Client: The target is a MobA-like NTP transferase domain-containing protein from Actinomycetes.

Target sequence: MSSVHAVLLAGGAGSRLEGRDKALLIRQGRTLLDHWTAALDERGVTGVVVGPAHLRPHLPVHLRLTREQPPLSGPAAAVCAGVRALPPAATDEPDAAVLLLSVDTVDPGPLLDWLRPRLPVLRPDGHDAVVPQDAHGRLQMLSCAVRLAWLGQRVERLEPSQAAGKSLRWLIDGVSAAHPVLPSEMGNDVDTAEDARRHSIELPPAEGPI

Starting minibinder: MKEFKEMDLKEKLLYFLESREEGKKVLEKVGLEKFEEKFEEIMDVIYKDFMYDFEDNMEKNYDDILKVLQ

Backbone model:
Amino acid sequence: MSSVHAVLLAGGAGSRLEGRDKALLIRQGRTLLDHWTAALDERGVTGVVVGPAHLRPHLPVHLRLTREQPPLSGPAAAVCAGVRALPPAATDEPDAAVLLLSVDTVDPGPLLDWLRPRLPVLRPDGHDAVVPQDAHGRLQMLSCAVRLAWLGQRVERLEPSQAAGKSLRWLIDGVSAAHPVLPSEMGNDVDTAEDARRHSIELPPAEGPI
Amino acid sequence: MKEFKEMDLKEKLLYFLESREEGKKVLEKVGLEKFEEKFEEIMDVIYKDFMYDFEDNMEKNYDDILKVLQ
């Protein structure tokens, strides 16, 4: 019933592994970015990808690509850029949700399916956010959902430079949030070469001697 | 002279490293060209945790930042 939008972080700080764009690493014959855009399309979730311009050829035409300014200003700045690039009419819907997502999550479909039945708590008289926690209580800020009207107002009141170097916790400070426990299989992400190997993500070897 | 809060993130990182004895020695040894080459990898180390601001993450990851530079 209420619309669901996505802000997918696919670039900027935290987006590289051994000098390579994580978004363009190959898993099961497709880039991590392609796994994400396919999963979003299959579920009717539109949105914005935040990352460098060279990602454009890898994206379907209906997904907008934007970038934080200046580049590498951190994840709060990247989310702000993504929110600003969403359709203006989306913020007029009081129960609309925005998913804050990272290309690092290797299994997008299961995560999206886990989040969707939890989104109905997002309303003016309910919660402003669903911010999952892992089994140890650690908040999963890039597997979360926020009421778009709330976040849109937050972002609108910020000057662009204010988000640089800020945490995602700072950005959504003041939300009323639910903290459901995210199953460990849905929280898998890629941060190291070992993670990549565990999830069958291809990492070409470093250039050898001539 | 620019105040710390007015620095961009790259300037803040350089200031942070130069303010510490080991960081300063590593920067002098590897040079600014190596720092520029490794900057994005260092930012990946700093931003592995989105719960804390940039300055806090530099402190928490100081040893790992030095490893990347070397």

Consultant: All structures and outcomes here are computed predictions, untested by experiment.

Client: What does F50L+F54Q do to the binder?

Consultant: It scores below the start. Binder Phe50 originally rests against target Pro75, Leu142 and Leu168, and binder Phe54 against target Gly165. With both rings replaced, the binder cannot be placed reliably, and neither edit can be blamed alone.

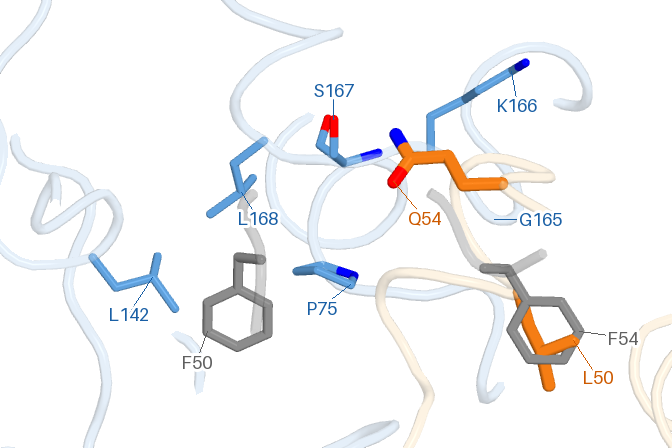
F50L+F54Q overlaid on the earlier pose, with old side chains gray, new ones orange and target residues, including Pro75, Gly165 and Leu168, blue. Dashes in these pictures mark polar contacts in a single prediction; the description keeps to bonds found in a majority of the models.

Client: What about Y47F?

Consultant: It is predicted to be helpful, making this design the current lead. Without its hydroxyl, this helix 3 ring keeps target Ala13, Gly74 and Pro75 and adds Ser73 and Gly165. The patch may prefer a nonpolar ring tip.

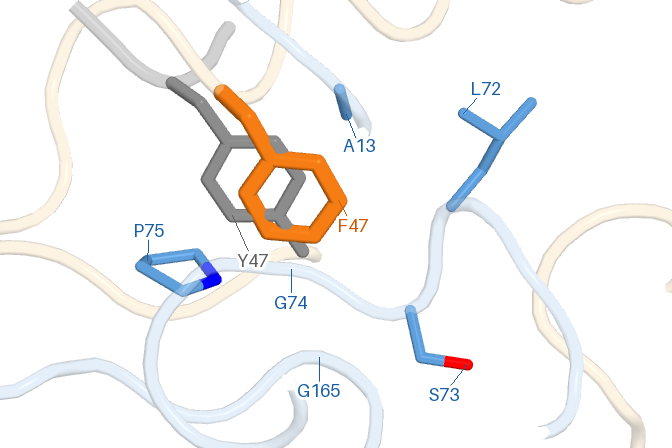
Y47F beside target Ala13, Ser73, Gly74, Pro75 and Gly165.

Client: And F39M?

Consultant: That design is inferior by the score. Binder Phe39 in helix 3 leans on target Leu72, while methionine finds no lasting partner, perhaps because it is more flexible.

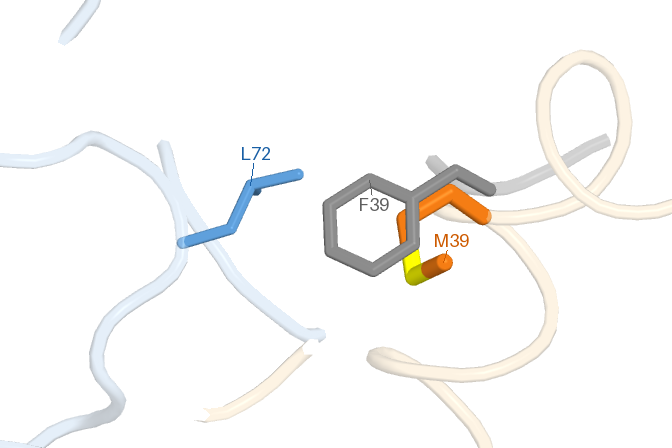
F39M beside target Leu72.

Client: How does L9T+F50M fare?

Consultant: It is predicted to bind far more weakly. In helix 1, binder Thr9 keeps target Ser73 and hydrogen-bonds to Leu72's backbone, but loses Gly165. Binder Met50 retains the backbone bond to target Leu168 without the packing, and binder Phe47 loses target Ser73. Either edit could be responsible.

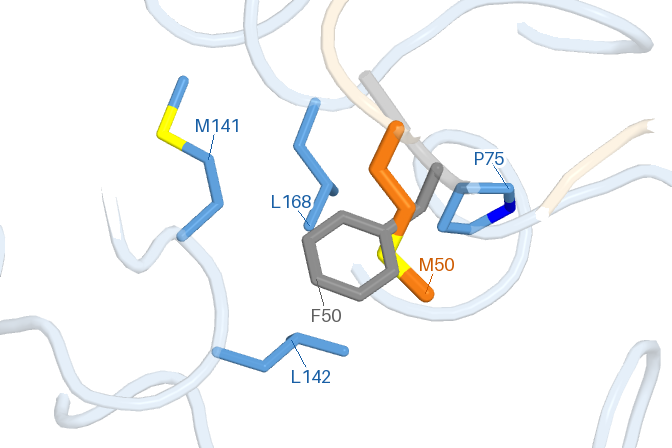
F50M beside target Pro75, Leu142 and Leu168.

Client: What happens with D53V?

Consultant: It is predicted to be very harmful. Asp53, in the binder's loop, lies against target Lys166 and hydrogen-bonds to Ser167's backbone and side chain. Valine's side chain cannot form those bonds, which may explain why no dependable binding arrangement emerges.

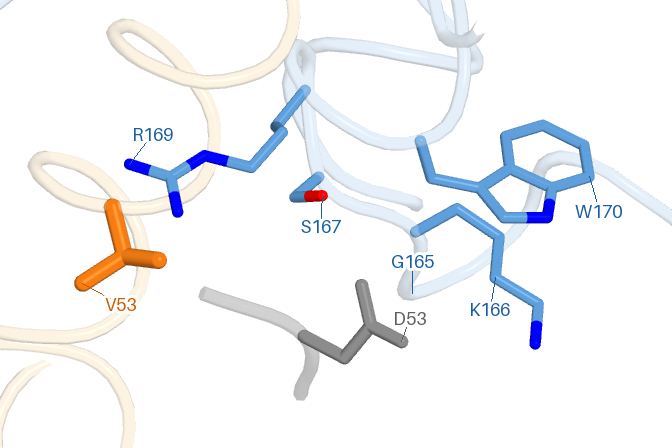
D53V overlaid on the earlier pose, near target Lys166 and Ser167.

Client: And F50P?

Consultant: This design scores far above the current lead and replaces it. Like phenylalanine, proline contacts target Pro75, Leu142 and Leu168 and keeps the backbone bond to Leu168. The contacts don't explain the gain, though proline may hold the binder's loop in a suitable shape.

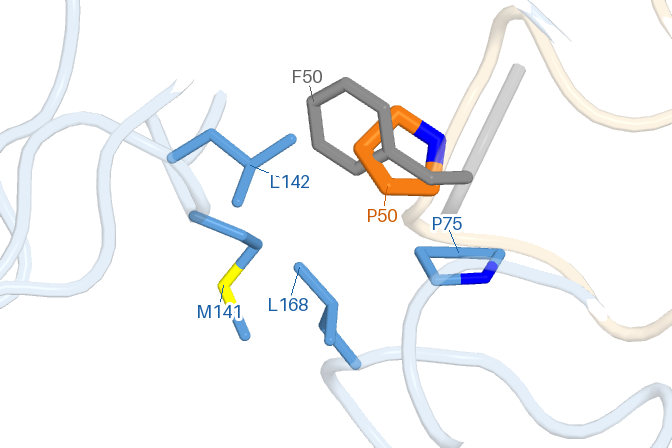
F50P beside target Pro75, Leu142 and Leu168.

Client: What comes of M51Y+Y52L?

Consultant: The pair is predicted to be strongly deleterious. In the binder's loop, Tyr51 keeps methionine's contacts with target Leu139, Met141 and Arg169, and its backbone gains a hydrogen bond to Ser167. Binder position 52 only grazes target Ser167 either way. These contacts leave the drop unexplained.

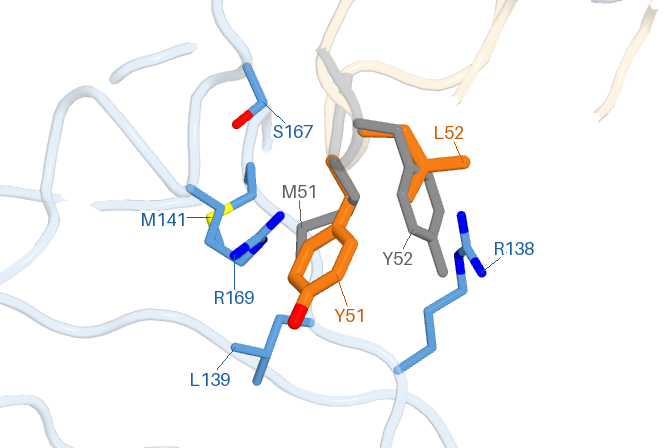
M51Y+Y52L near target Leu139, Met141, Ser167 and Arg169.

Client: How about L9V?

Consultant: It scores far below the current lead. Valine keeps target Ser73 but trades Gly165 for Ala164. Binder Asp44 also stops packing against target Arg16, and binder Phe47 against target Ser73. Leucine's longer reach may help seat the surrounding interface.

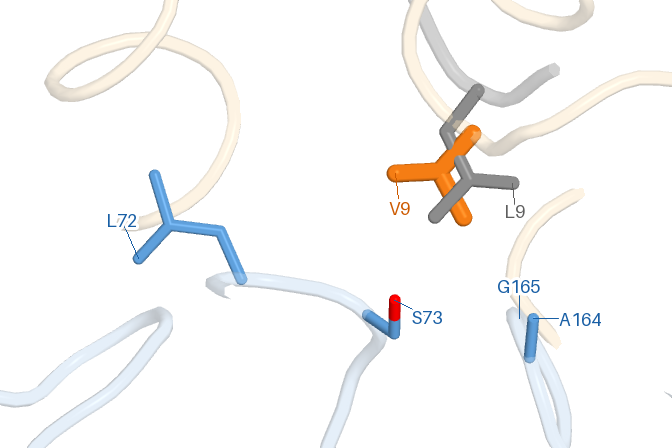
L9V beside target Ser73, Ala164 and Gly165.

Client: What does F54S do?

Consultant: The design is predicted to bind much more weakly. Serine in helix 4 preserves the packing and backbone bond with target Gly165, even adding another hydrogen bond there. The contacts give no clear cause; the ring's bulk may support the interface or the binder's fold.

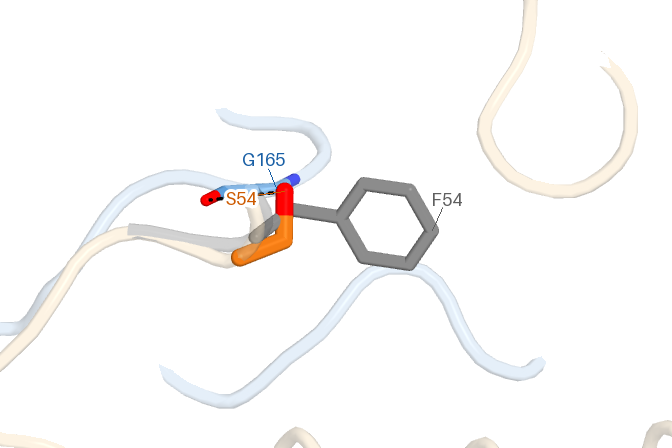
F54S beside target Gly165.

Client: And D56E?

Consultant: It is predicted to be neutral and is not carried forward. Binder Asp56 in helix 4 has no persistent target contact, whereas the longer glutamate forms a salt bridge with target Arg169. The cost of shedding water may offset that attraction.

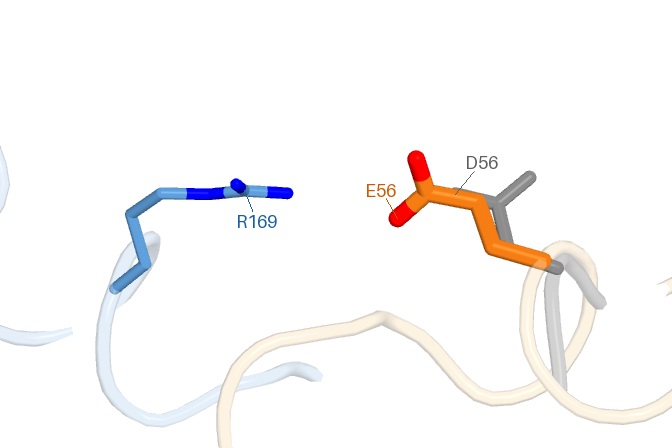
D56E beside target Arg169.

Client: Where does D44Q land?

Consultant: It scores about level with the current lead, which stays. Binder Asp44 in helix 3 touches target Gly14 and Arg16 and hydrogen-bonds to Gly14's backbone. Glutamine rests against target Ala13 and Arg16 without that bond, suggesting the bond is dispensable.

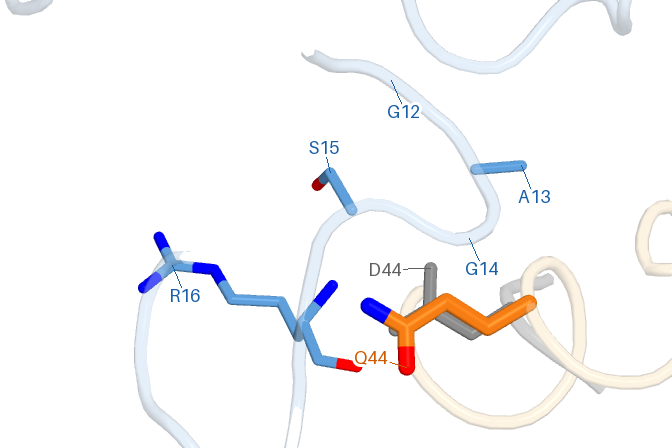
D44Q beside target Ala13, Gly14 and Arg16.

Client: What about F4Y+D44G?

Consultant: This design is superior by the score and becomes the current lead. Binder position 4, in a loop, has no stable target contact with either ring. Binder Gly44 gives up aspartate's contacts and merely brushes target Ala13 and Gly14, while binder Pro50 loses target Leu142. Nothing here accounts for the improvement, and neither edit can take sole credit.

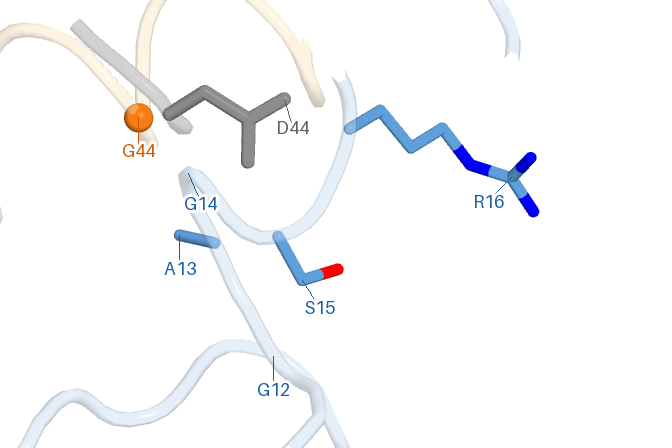
D44G beside target Ala13, Gly14 and Arg16.

Client: What does F47Y do in this setting?

Consultant: It is predicted to be harmful. Both rings meet target Ala13, Ser73, Gly74, Pro75 and Gly165, so lost contacts are not the explanation. Burying a hydroxyl without a partner may be costly, consistent with the earlier comparison at this position.

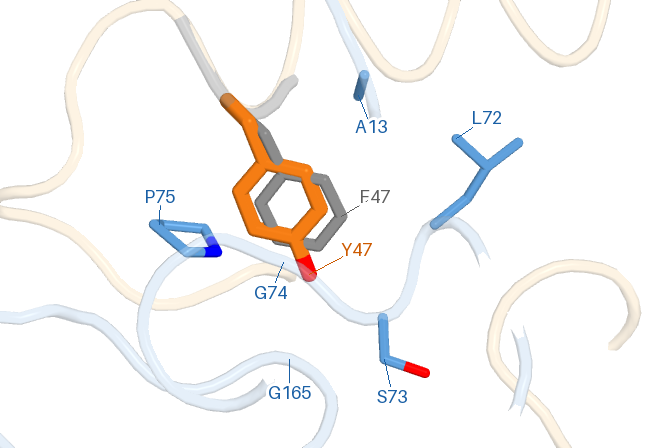
F47Y beside target Ala13, Ser73, Gly74, Pro75 and Gly165.

Client: And P50M+M51Q?

Consultant: The design scores below the current lead. Binder Met50 keeps proline's contacts and adds target Leu142, and binder Leu9 gains target Ala164. Binder Gln51, however, exchanges packing against target Leu139, Met141 and Arg169 for a hydrogen bond to Arg169. A looser loop, reduced nonpolar contact or both could be responsible.

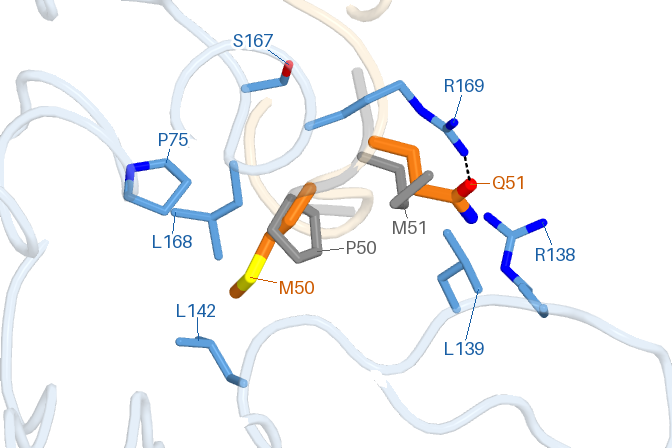
P50M+M51Q near target Pro75, Leu139, Leu142, Leu168 and Arg169.

Client: How does F47S+D53F compare?

Consultant: It is far inferior by the score, and its placement on the target is uncertain. The edits remove both the ring covering the patch around target Gly74 and the carboxylate bonding to target Ser167. Both losses plausibly matter, but their effects cannot be separated.

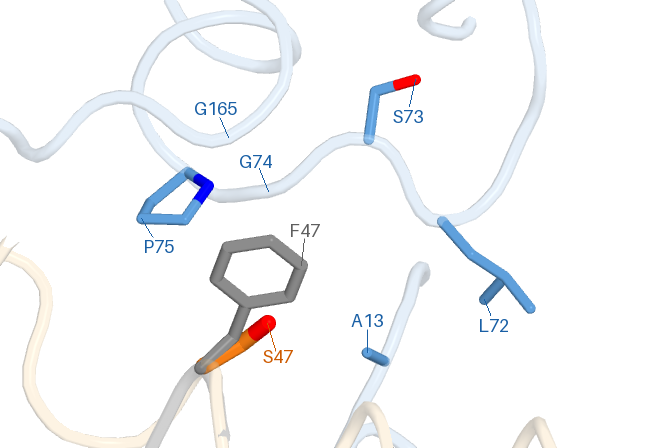
F47S overlaid on the earlier pose, near target Ala13, Gly74 and Pro75.

Client: What happens with M43I?

Consultant: It is predicted to be deleterious. Binder Met43 in helix 3 only skims target Ala13 and Leu72. Isoleucine settles against target Ala13 and binder Pro50 regains target Leu142, but binder Phe39 loses target Leu72. Branching near the backbone may shift how the helix sits.

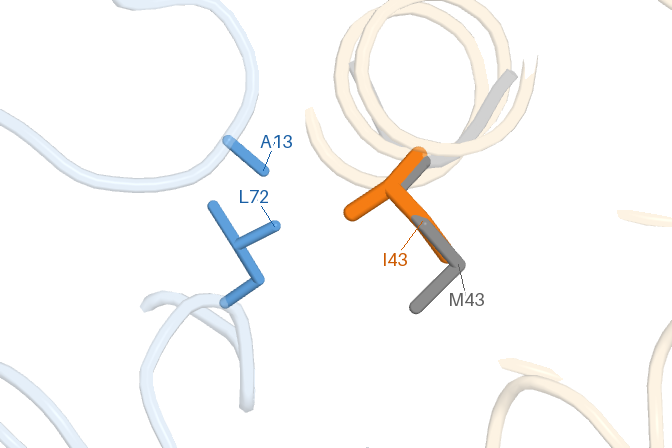
M43I beside target Ala13 and Leu72.

Client: Which design is best overall?

Consultant: The one carrying F4Y+D44G+Y47F+F50P. It scores far above the start, and its interface is predicted with confidence.

Its sequence: MKEYKEMDLKEKLLYFLESREEGKKVLEKVGLEKFEEKFEEIMGVIFKDPMYDFEDNMEKNYDDILKVLQ

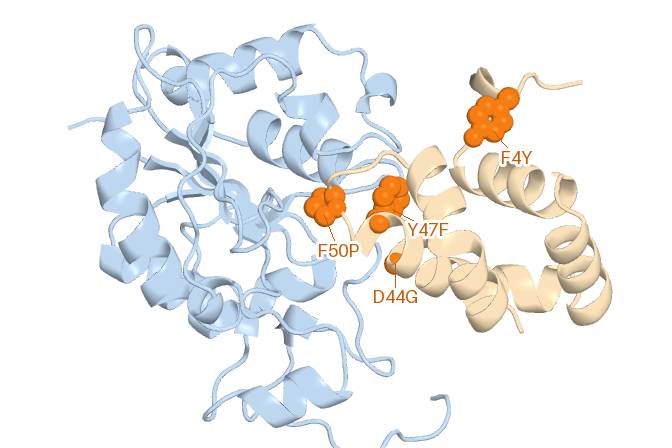
The whole final complex, with the target pale blue, the binder pale orange and the side chains that differ from the start as orange spheres.

Client: So what does this target want from a binder?

Consultant: The predictions favor nonpolar side chains fitted against its loops and adjoining helical residues. On the binder, that means Leu9 against target Ser73 and Gly165, Phe39 on target Leu72, and a hydroxyl-free Phe47 over target Ala13, Gly74 and Pro75. In the binder's loop, they favor Pro50 against target Pro75 and Leu168, and keeping Met51 across target Leu139, Met141 and Arg169, although Met51 is only ever replaced in paired edits.

Polar contacts complete the modelled interface. Binder Asp53 hydrogen-bonds to target Ser167, while the backbones of binder Pro50 and the bulky Phe54 pair with target Leu168 and Gly165, respectively. Binder Glu40 forms a salt bridge with target Arg16, though no edit tests it. Binder position 44 tolerates glutamine or glycine, and position 56 glutamate.

The predictions argue against short branched residues at binder position 9, methionine at 39, isoleucine at 43, nonpolar residues at 53 and serine at 54. An extra hydrogen bond or salt bridge is not, by itself, reason to expect tighter binding.